The target is a YqcI/YcgG family protein from Halobacteria. Its binding site, built from helices and nearby loops, is a hydrophobic patch with a largely acidic rim.

Target sequence: MQRSESSELWTKAGLQDALARDELADWKATRYETFRETMTDENAPYPCYFAVEAEEQGLFRYTFPGAPEDPAARSRLVSALEAYLADYESIGDISSLVVLFEPPSGERRAGAGEDENESEDGQSAETYKRQFWDVLRYLGDHDPEPWPRTVPTDPNHPKWRYCFAGEPLFFVARAPFYEGRRSRHTPHGLEITIQPAGVFEGLSGMSEEGQYARSVIRDRLAEYDSVPSHPDSGDYSDPRRHEWKQYMLPETNAESVARCPLPERSRR

Starting design, a 72-residue minibinder: SKEKRLEYRKQWLERMSDRLGELYEKFQRKAKKALESGSEKDVKKAKYQGEAVLVMLIFFLIKLKQTIREGQ

Structure prediction before any mutation:
């Protein structure tokens, strides 16, 4: 059974059916089609081939919560994430939840008393960064489970990982302000891919196969982006790197986020 | 149940590995054809595609081995 729009969690098949029947709001159709085009573009192959395969095989789940600053949209995201985490093991090892937020409206640009020559999307990199961390903060404030005992509570600890519903997670934020970091660019608004942690831990060991797999992805990324990898984009298995620095990368490699914006969590 | 989830995951990993093996052979055939036609661009493209498939096949085979051990 495919999940419907009313469940806040969509399959690829469900989205394609809704598109064929013209039942999907225009902004949702645009966000999904752009995401799919990025993952399937044979002329500019996306560097993470696991993501390409996940899209091909219908292993992603999608949610369209609304505007990232809207409390109702944030609440819908909490529900979608809970539903996804309850079921993701039955989908496949390379599944992720793709969160596609509503684009900034032209009404906000026009109605804010701004001159008519403002930027194309109307939102700065700073605004997108704030929205990303506010969403993660909101998710944490509404976490139905205590923080897991196996993960440090202090975000400054090198082994800290963001957790929700007892699950360690990894986040990848994409946004319109990225230019040189093409792999993080999307033209319409904030996008967050939420992935259960450990998907690639089998490849993170010292095995020759794991090292080869990581080098291939790194090389593809270097060809896809027009800037070198950010210093904070190291191997996530390196115990000296703070994984959360990779969630929302700065546009330039000269910038770095020194301190995690998130508060320490409680184990209750 | 844990046993049901492990069996489903094992079966899924086996199907993906089989699919990726077939896909790897497809791209090897494309590379051979491109070499015979003298198209350097098409050889590079087919090898690029095959490399990505090989990386994924390695990943899924490692995961399958781990899943089998977890079920013991």
């Amino acid at each position: 059974m495919q999940r419907s729009e009313s469940s806040e969690l969509w399959t690829k098949a469900g989205l394609q059916d809704a598109l064929a029947r013209d039942e999907l709001a225009d902004w949702k159709a645009t966000r999904y089609e752009t995401f799919r085009e990025t993952m399937t573009d044979e002329n500019a192959p996306y560097p993470c081939y696991f993501a390409v395969e996940a899209e091909e095989q219908g292993l992603f789940r999608y949610t369209f919560p609304g505007a990232p600053e809207d409390p109702a949209a944030r609440s819908r995201l909490v529900s979608a994430l809970e539903a996804y985490l309850a079921d993701y093991e039955s989908i496949g090892d390379i599944s992720s939840l793709v969160v596609l937020f509503e684009p900034p409206s032209g009404e906000r640009r026009a109605g804010a008393g701004e001159d008519e020559n403002e930027s194309e999307d109307g939102q700065s990199a700073e605004t997108y960064k704030r929205q990303f961390w506010d969403v993660l903060r909101y998710l944490g404030d509404h976490d139905p489970e205590p923080w897991p005992r196996t993960v440090p509570t202090d975000p400054n600890h090198p082994k800290w990982r963001y957790c929700f519903a007892g699950e360690p997670l990894f986040f990848v934020a994409r946004a319109p302000f990225y230019e040189g970091r093409r792999s993080r660019h999307t033209p319409h608004g904030l996008e967050i891919t939420i992935q259960p942690a450990g998907v690639f831990e089998g490849l993170s060991g010292m095995s020759e196969e794991g090292q080869y797999a990581r080098s291939v992805i790194r090389d593809r990324l270097a060809e896809y982006d027009s800037v070198p990898s950010h210093p904070d984009s190291g191997d996530y298995s390196d115990p000296r790197r703070h994984e959360w620095k990779q969630y929302m990368l700065p546009e330039t490699n000269a910038e770095s986020v020194a301190r995690c914006p998130l508060p320490e969590r409680s184990r209750r | 149940s844990k046993e049901k989830r492990l069996e489903y995951r094992k079966q899924w990993l086996e199907r993906m590995s089989d699919r990726l093996g077939e896909l790897y052979e497809k791209f090897q055939r494309k590379a051979k054809k491109a070499l015979e036609s003298g198209s350097e661009k098409d050889v590079k493209k087919a090898k690029y595609q095959g490399e990505a498939v090989l990386v994924m096949l390695i990943f899924f085979l490692i995961k399958l081995k781990q899943t089998i051990r977890e079920g013991q």

The binder's second helix lays Val55, Met56 and Phe59 across the patch, around target Tyr49, Phe50, Leu203 and Val216. Its first helix follows the rim, where Arg5, Arg9 and Arg19 form salt bridges with target Glu89, Asp93 and Glu53, respectively. All structures here, and all verdicts on whether a change helps, harms or preserves binding, are computed rather than measured.

## R19F and Q66R

With the starting design as the running best, what do R19F in the first helix and Q66R in the second do?

Prediction: The mutant ranks worse. Binder Arg19 paired with target Glu53 and rested against Gln57, while binder Gln66 had no stable partner. Losing the salt bridge is a plausible cause, but the mutant cannot be placed reliably on the target, and the two effects cannot be separated.

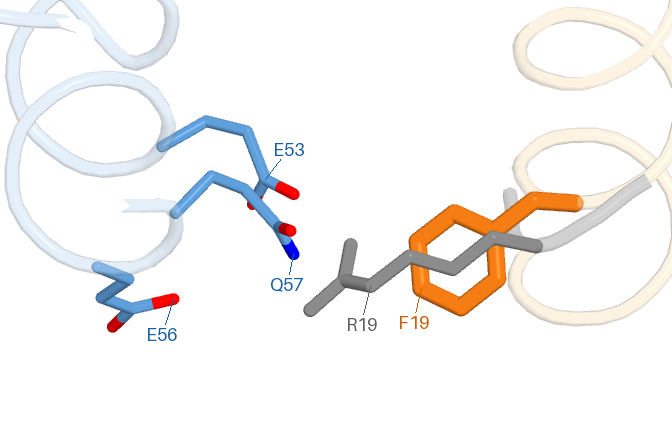
R19F near target Glu53, Glu56 and Gln57, with the old side chain gray, the new one orange and target residues blue. Only one of the repeated predictions is pictured each time, with dashes for its possible hydrogen bonds; the discussion ignores those that don't recur across predictions.

## E51L and F59Y

How does the second helix take E51L together with F59Y?

Prediction: A weaker binder is expected. Binder Glu51 formed a salt bridge with target Arg220 and a hydrogen bond with Tyr212; binder Phe59 nestled among target Phe50, Val199, Phe200 and Leu203. The new arrangement is uncertain, but removing those polar bonds or burying a hydroxyl could each be costly.

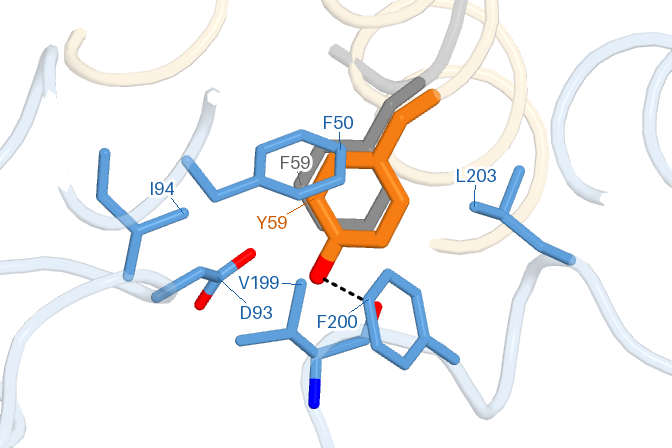
F59Y among target Phe50, Val199, Phe200 and Leu203.

## F59M

What about F59M alone, which keeps the position hydrophobic?

Prediction: It ranks worse. No trustworthy binding geometry emerges, so we can only infer that a flexible methionine fills the pocket by target Phe50 and Leu203 less well than a flat phenyl ring.

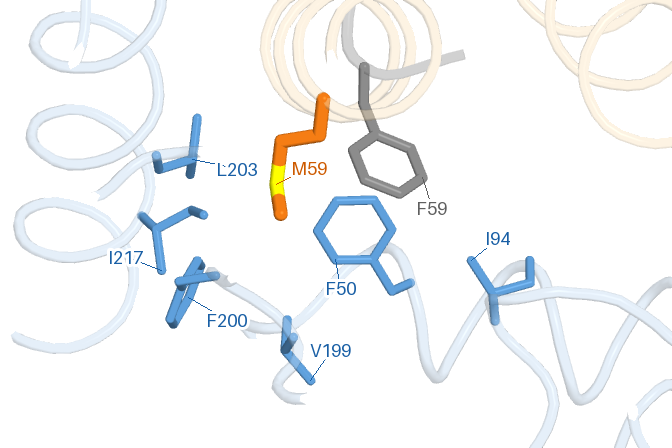
F59M beside target Phe50, Phe200, Leu203 and Ile217.

## W12F

What follows from W12F, a smaller aromatic side chain on the first helix?

Prediction: The mutant ranks far better and becomes the running best. Binder Phe12 touches target Leu59, Gly92 and Asp93, just as tryptophan did, while binder Val55 gains target Tyr49. The smaller ring may let the binder settle more comfortably, though such similar contacts hardly explain so large a gain.

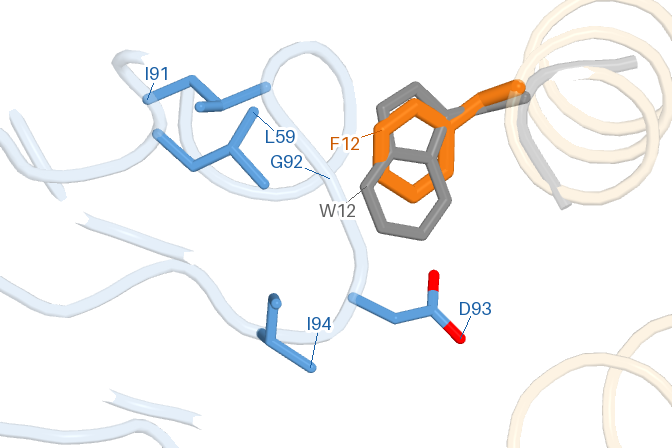
W12F against target Leu59, Gly92 and Asp93.

## A52F

How does A52F fare, adding a ring to the second helix?

Prediction: It ranks below the running best. Binder Ala52 touched target Tyr49, and phenylalanine also reaches target Val52. Elsewhere, binder Tyr8 and Phe12 gain contacts, but Met16 leaves target Gln57, and binder Lys63 loses a hydrogen bond to the backbone of target Val199. In this background, accommodating the ring may cost more than it returns.

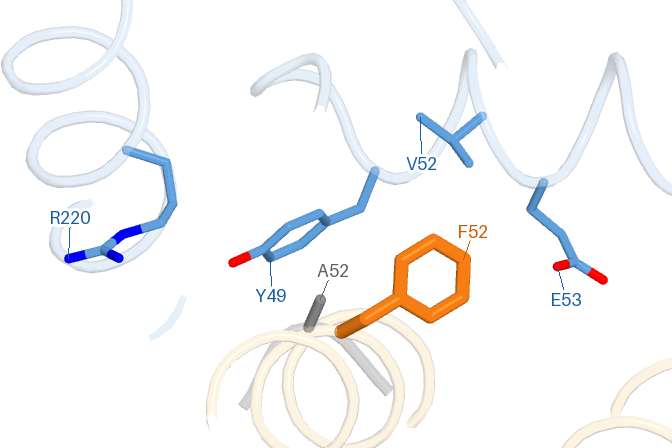
A52F near target Tyr49, Val52 and Glu53.

## A52F and I62M

And if A52F comes with I62M, farther along the same helix?

Prediction: The pair ranks about level with the running best and is not kept. Binder Ile62 only grazed target Leu203, whereas methionine lies against Gly202, Leu203, Glu209 and Gly210. Binder Phe52 now reaches target Glu53 too. Comparison with the previous mutant suggests that I62M offsets the cost of A52F.

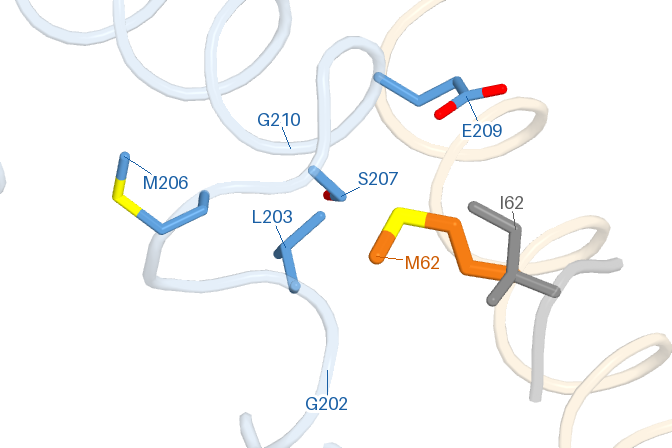
I62M beside target Gly202, Leu203, Glu209 and Gly210.

## K26R and L54I

What do two conservative changes, K26R in the first helix and L54I in the second, amount to?

Prediction: A far stronger binder is expected, and this becomes the running best. Neither old residue held a steady contact. Now binder Arg26 forms a salt bridge with target Glu56, and binder Ile54 leans on target Tyr212. The binder also shifts: its Arg15 hydrogen-bonds to the backbone of target Ile91, while its Met16 leaves target Glu53 and Gln57. Both new side chains suit their surroundings, but neither can take the credit alone.

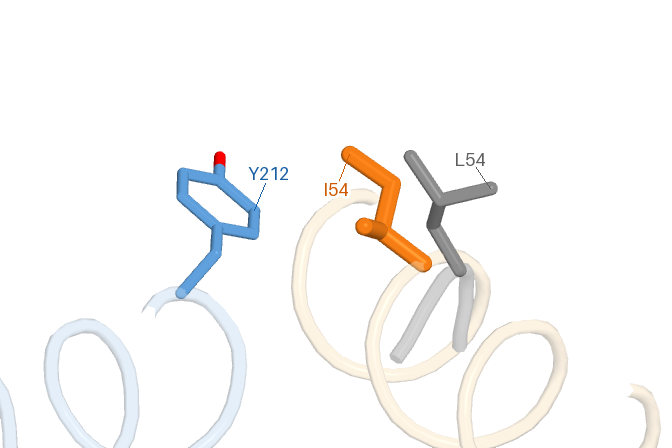
L54I next to target Tyr212.

## I54W and F59L

What happens when I54W enlarges one hydrophobic side chain and F59L shrinks another?

Prediction: This mutant ranks far worse. Binder Trp54 loses isoleucine's contact with target Tyr212. Binder Leu59 keeps target Phe50 and Leu203 but gives up Asp93, Ile94 and Phe200. The binder moves, and its Arg15 loses the hydrogen bond. An underfilled pocket would agree with F59M, though the tryptophan may share the blame.

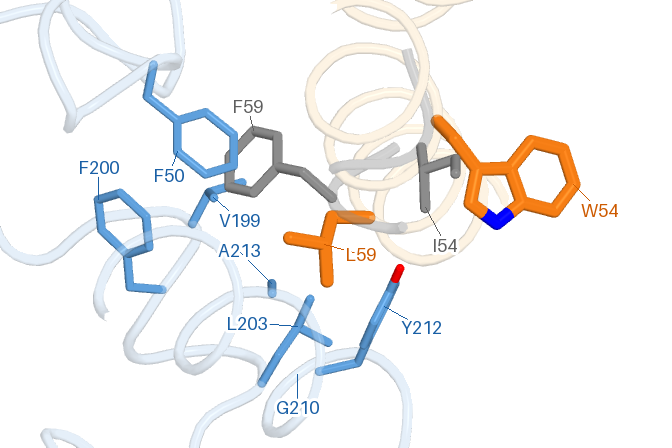
F59L and I54W with target Phe50, Phe200, Leu203 and Tyr212.

## Y8H and R19P

How does the first helix respond to Y8H with R19P?

Prediction: Binding is expected to be far weaker. Binder Tyr8 lay against target Glu89 and Ser90, and histidine holds neither. Binder Pro19 still touches target Gln57 but lacks arginine's salt bridges to Glu53 and Glu56. Proline also tends to disrupt helices, and new salt bridges elsewhere apparently fail to compensate.

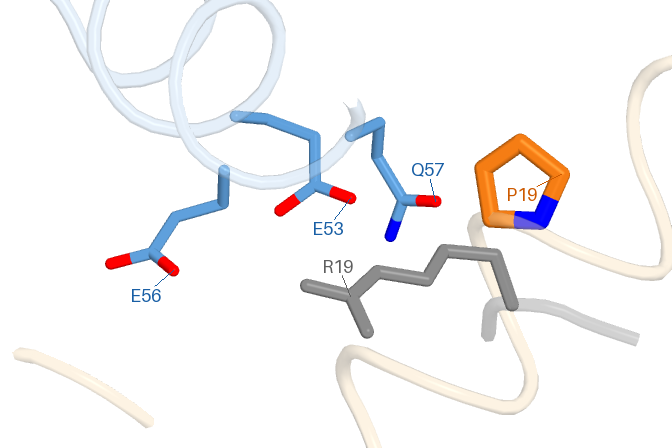
R19P facing target Glu53, Glu56 and Gln57.

## D18E

Does D18E, lengthening an acid on the first helix, matter?

Prediction: The ranking is essentially unchanged, so the running best stands. Neither side chain engages the target steadily and the charge is preserved, which probably explains the tie.

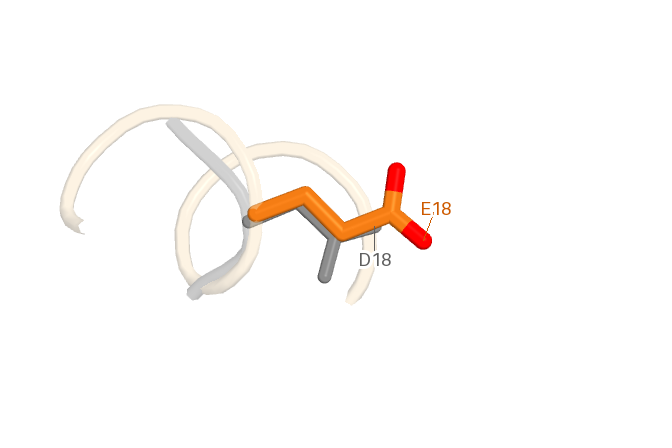
D18E, with no target residue close enough to draw.

## Q66K

What does Q66K bring, placing a positive charge late in the second helix?

Prediction: It ranks about the same and is set aside. Binder Gln66 merely brushed target Gly202, while lysine forms a salt bridge with target Glu201. Ion pairs at an interface's edge often earn little because water competes for them, as may happen here.

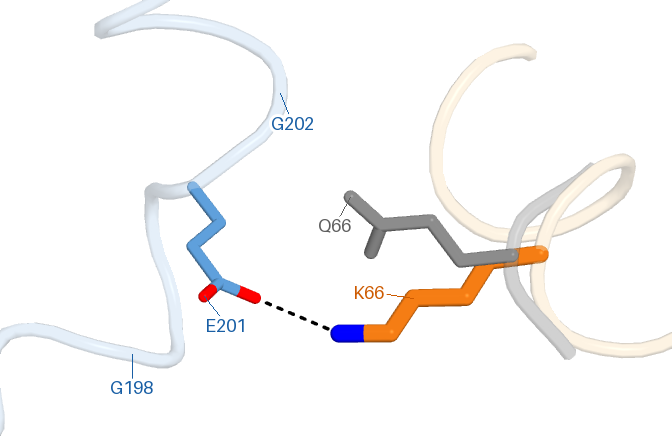
Q66K near target Gly198, Glu201 and Gly202.

## I62V

What if I62V trims a carbon from the second helix?

Prediction: Similar binding is expected, and binder Ile62 stays. Valine keeps contact with target Gly202 but loses Leu203 and Glu209, suggesting that those contacts contribute little in this design.

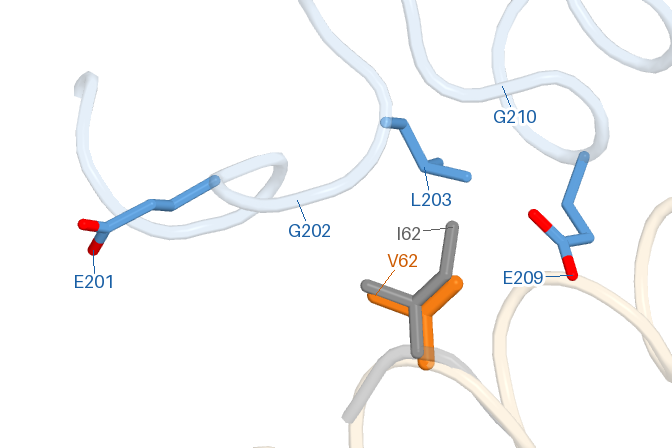
I62V alongside target Gly202, Leu203 and Glu209.

## Y8F

What is the effect of Y8F, which removes only a hydroxyl?

Prediction: The mutant roughly ties with the running best and is not adopted. Binder Phe8 rests on target Glu89 and Ser90 as tyrosine did, so the ring seems to do the work.

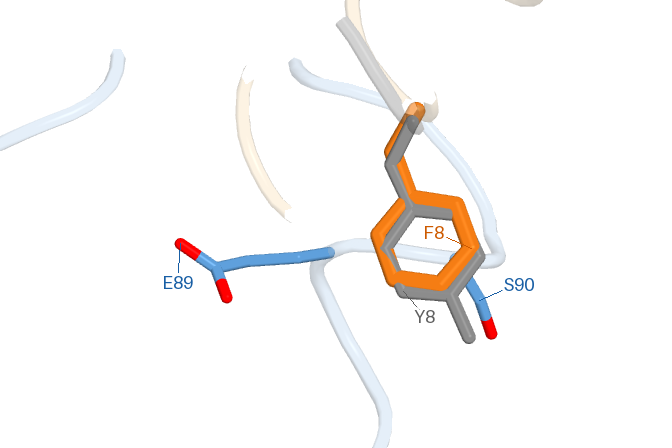
Y8F against target Glu89 and Ser90.

## Y48E

Where does Y48E land, trading a second-helix ring for an acid?

Prediction: It ranks about level, so binder Tyr48 remains. Tyrosine touched target Pro45, Tyr49 and Arg220 and hydrogen-bonded to the backbone of Tyr46. Glutamate forms a salt bridge with target Arg220 and a backbone hydrogen bond with Tyr49, but sits near negatively charged target Glu223. Gains and losses plausibly cancel.

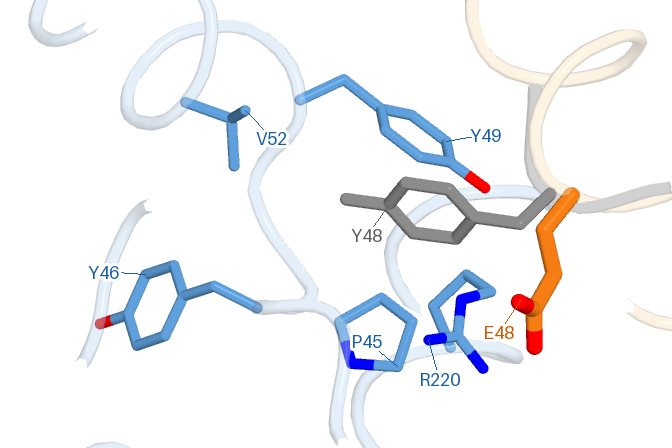
Y48E near target Pro45, Tyr46, Tyr49 and Arg220.

## R19A and R26P

What comes of R19A with R26P, both in the first helix?

Prediction: A weaker binder is expected. Binder Ala19 scarcely reaches target Glu53 and Gln57, and binder Pro26 has no lasting contact, so the arginines' salt bridges to target Glu53 and Glu56 vanish. Lost charge pairing and a proline-strained helix could both contribute.

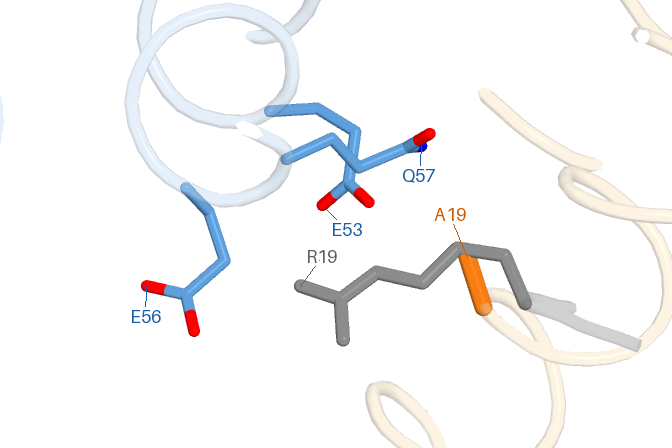
R19A opposite target Glu53, Glu56 and Gln57.

## I58V

How much does I58V, a shorter branch in the second helix, alter things?

Prediction: The rank hardly moves, and binder Ile58 is retained. Valine holds target Glu209 but lets go of Tyr212 and Ala213. Binder Gln66 gains a hydrogen bond to the backbone of target Glu201, perhaps making up the difference.

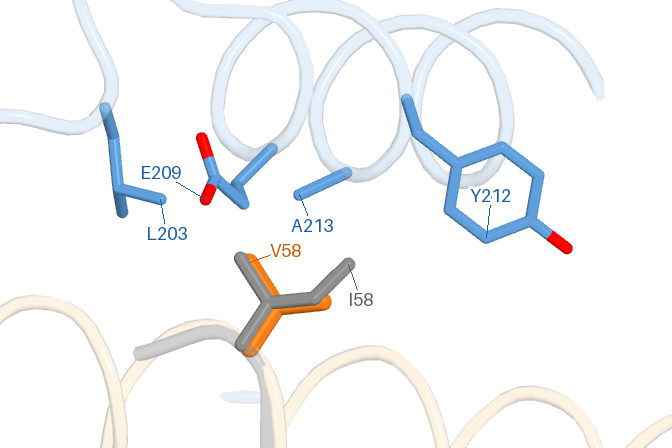
I58V beside target Glu209, Tyr212 and Ala213.

## V55F

What does V55F do in the middle of the hydrophobic patch?

Prediction: The mutant ranks worse. Binder Val55 touched target Tyr49, Phe50 and Val216; phenylalanine exchanges Val216 for Ala213 and Ile217. Meanwhile binder Ile58 loses target Ala213, and binder Phe59 loses target Phe200 and Leu203. The bulky ring appears to displace its neighbours.

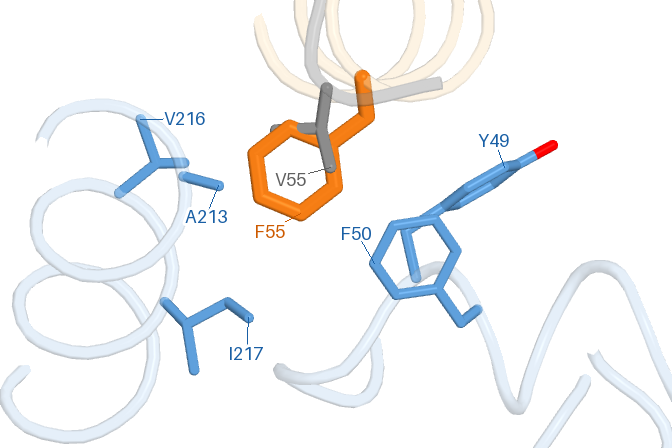
V55F among target Tyr49, Phe50, Ala213 and Ile217.

## A52F with Arg26 and Ile54

How does A52F fare now that the running best carries K26R and L54I?

Prediction: It ranks better and is kept. Where binder Ala52 touched only target Tyr49, the ring also covers target Val52 and Glu53, and the only loss elsewhere is between binder Phe12 and target Ile94. The earlier shift in the binder's position may have made room for a ring that previously came at a cost.

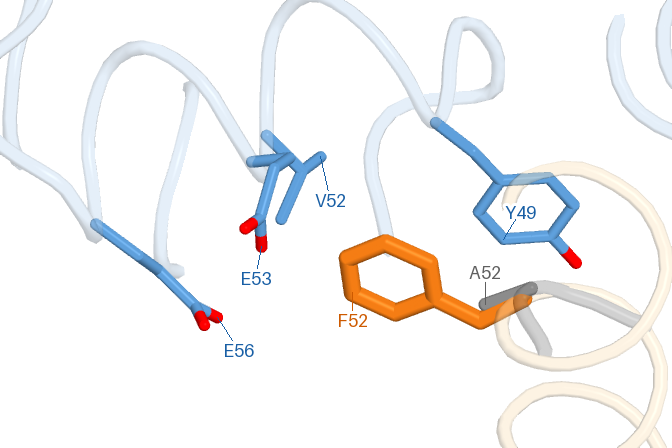
A52F with target Tyr49, Val52, Glu53 and Glu56.

## What this target wants

The best design overall carries W12F, K26R, A52F and L54I. It ranks far better than the start, and its interface is predicted with confidence.

Final sequence: SKEKRLEYRKQFLERMSDRLGELYERFQRKAKKALESGSEKDVKKAKYQGEFVIVMLIFFLIKLKQTIREGQ

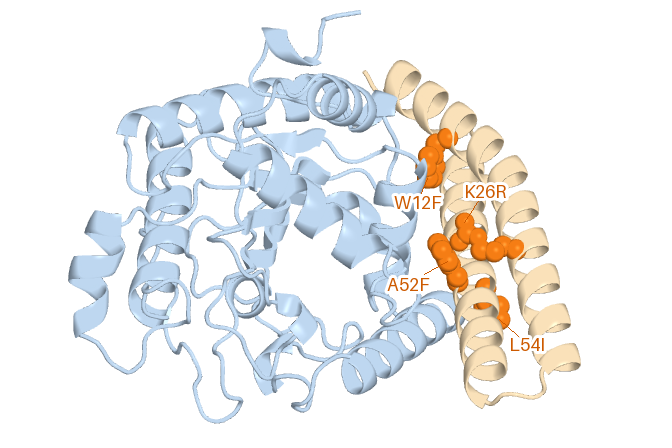
The final complex, with the target pale blue, the binder pale orange and side chains that differ from the start as orange spheres.

On the binder's second helix, the predictions favor hydrophobic side chains of the proper size: phenylalanine at 59 against target Phe50 and Leu203, compact valine at 55, and isoleucine at 54 beside target Tyr212. Phenylalanine at 52 is favored only once K26R and L54I are present. Binder Glu51 adds a salt bridge to target Arg220.

On the first helix, they favor phenylalanine over tryptophan at 12, tyrosine or phenylalanine at 8, and arginines at 19 and 26 facing the acidic rim at target Glu53 and Glu56. The evidence for binder positions 19, 26, 51 and 54 comes only from paired changes. Positions 18, 48, 58, 62 and 66 tolerate the substitutions tried.

The predictions argue against replacing binder Phe59, crowding position 55, putting tryptophan at 54, or trading the rim-facing arginines for uncharged residues such as proline. Extra contacts alone do not ensure a better rank, so each change needs judging in the design that will carry it.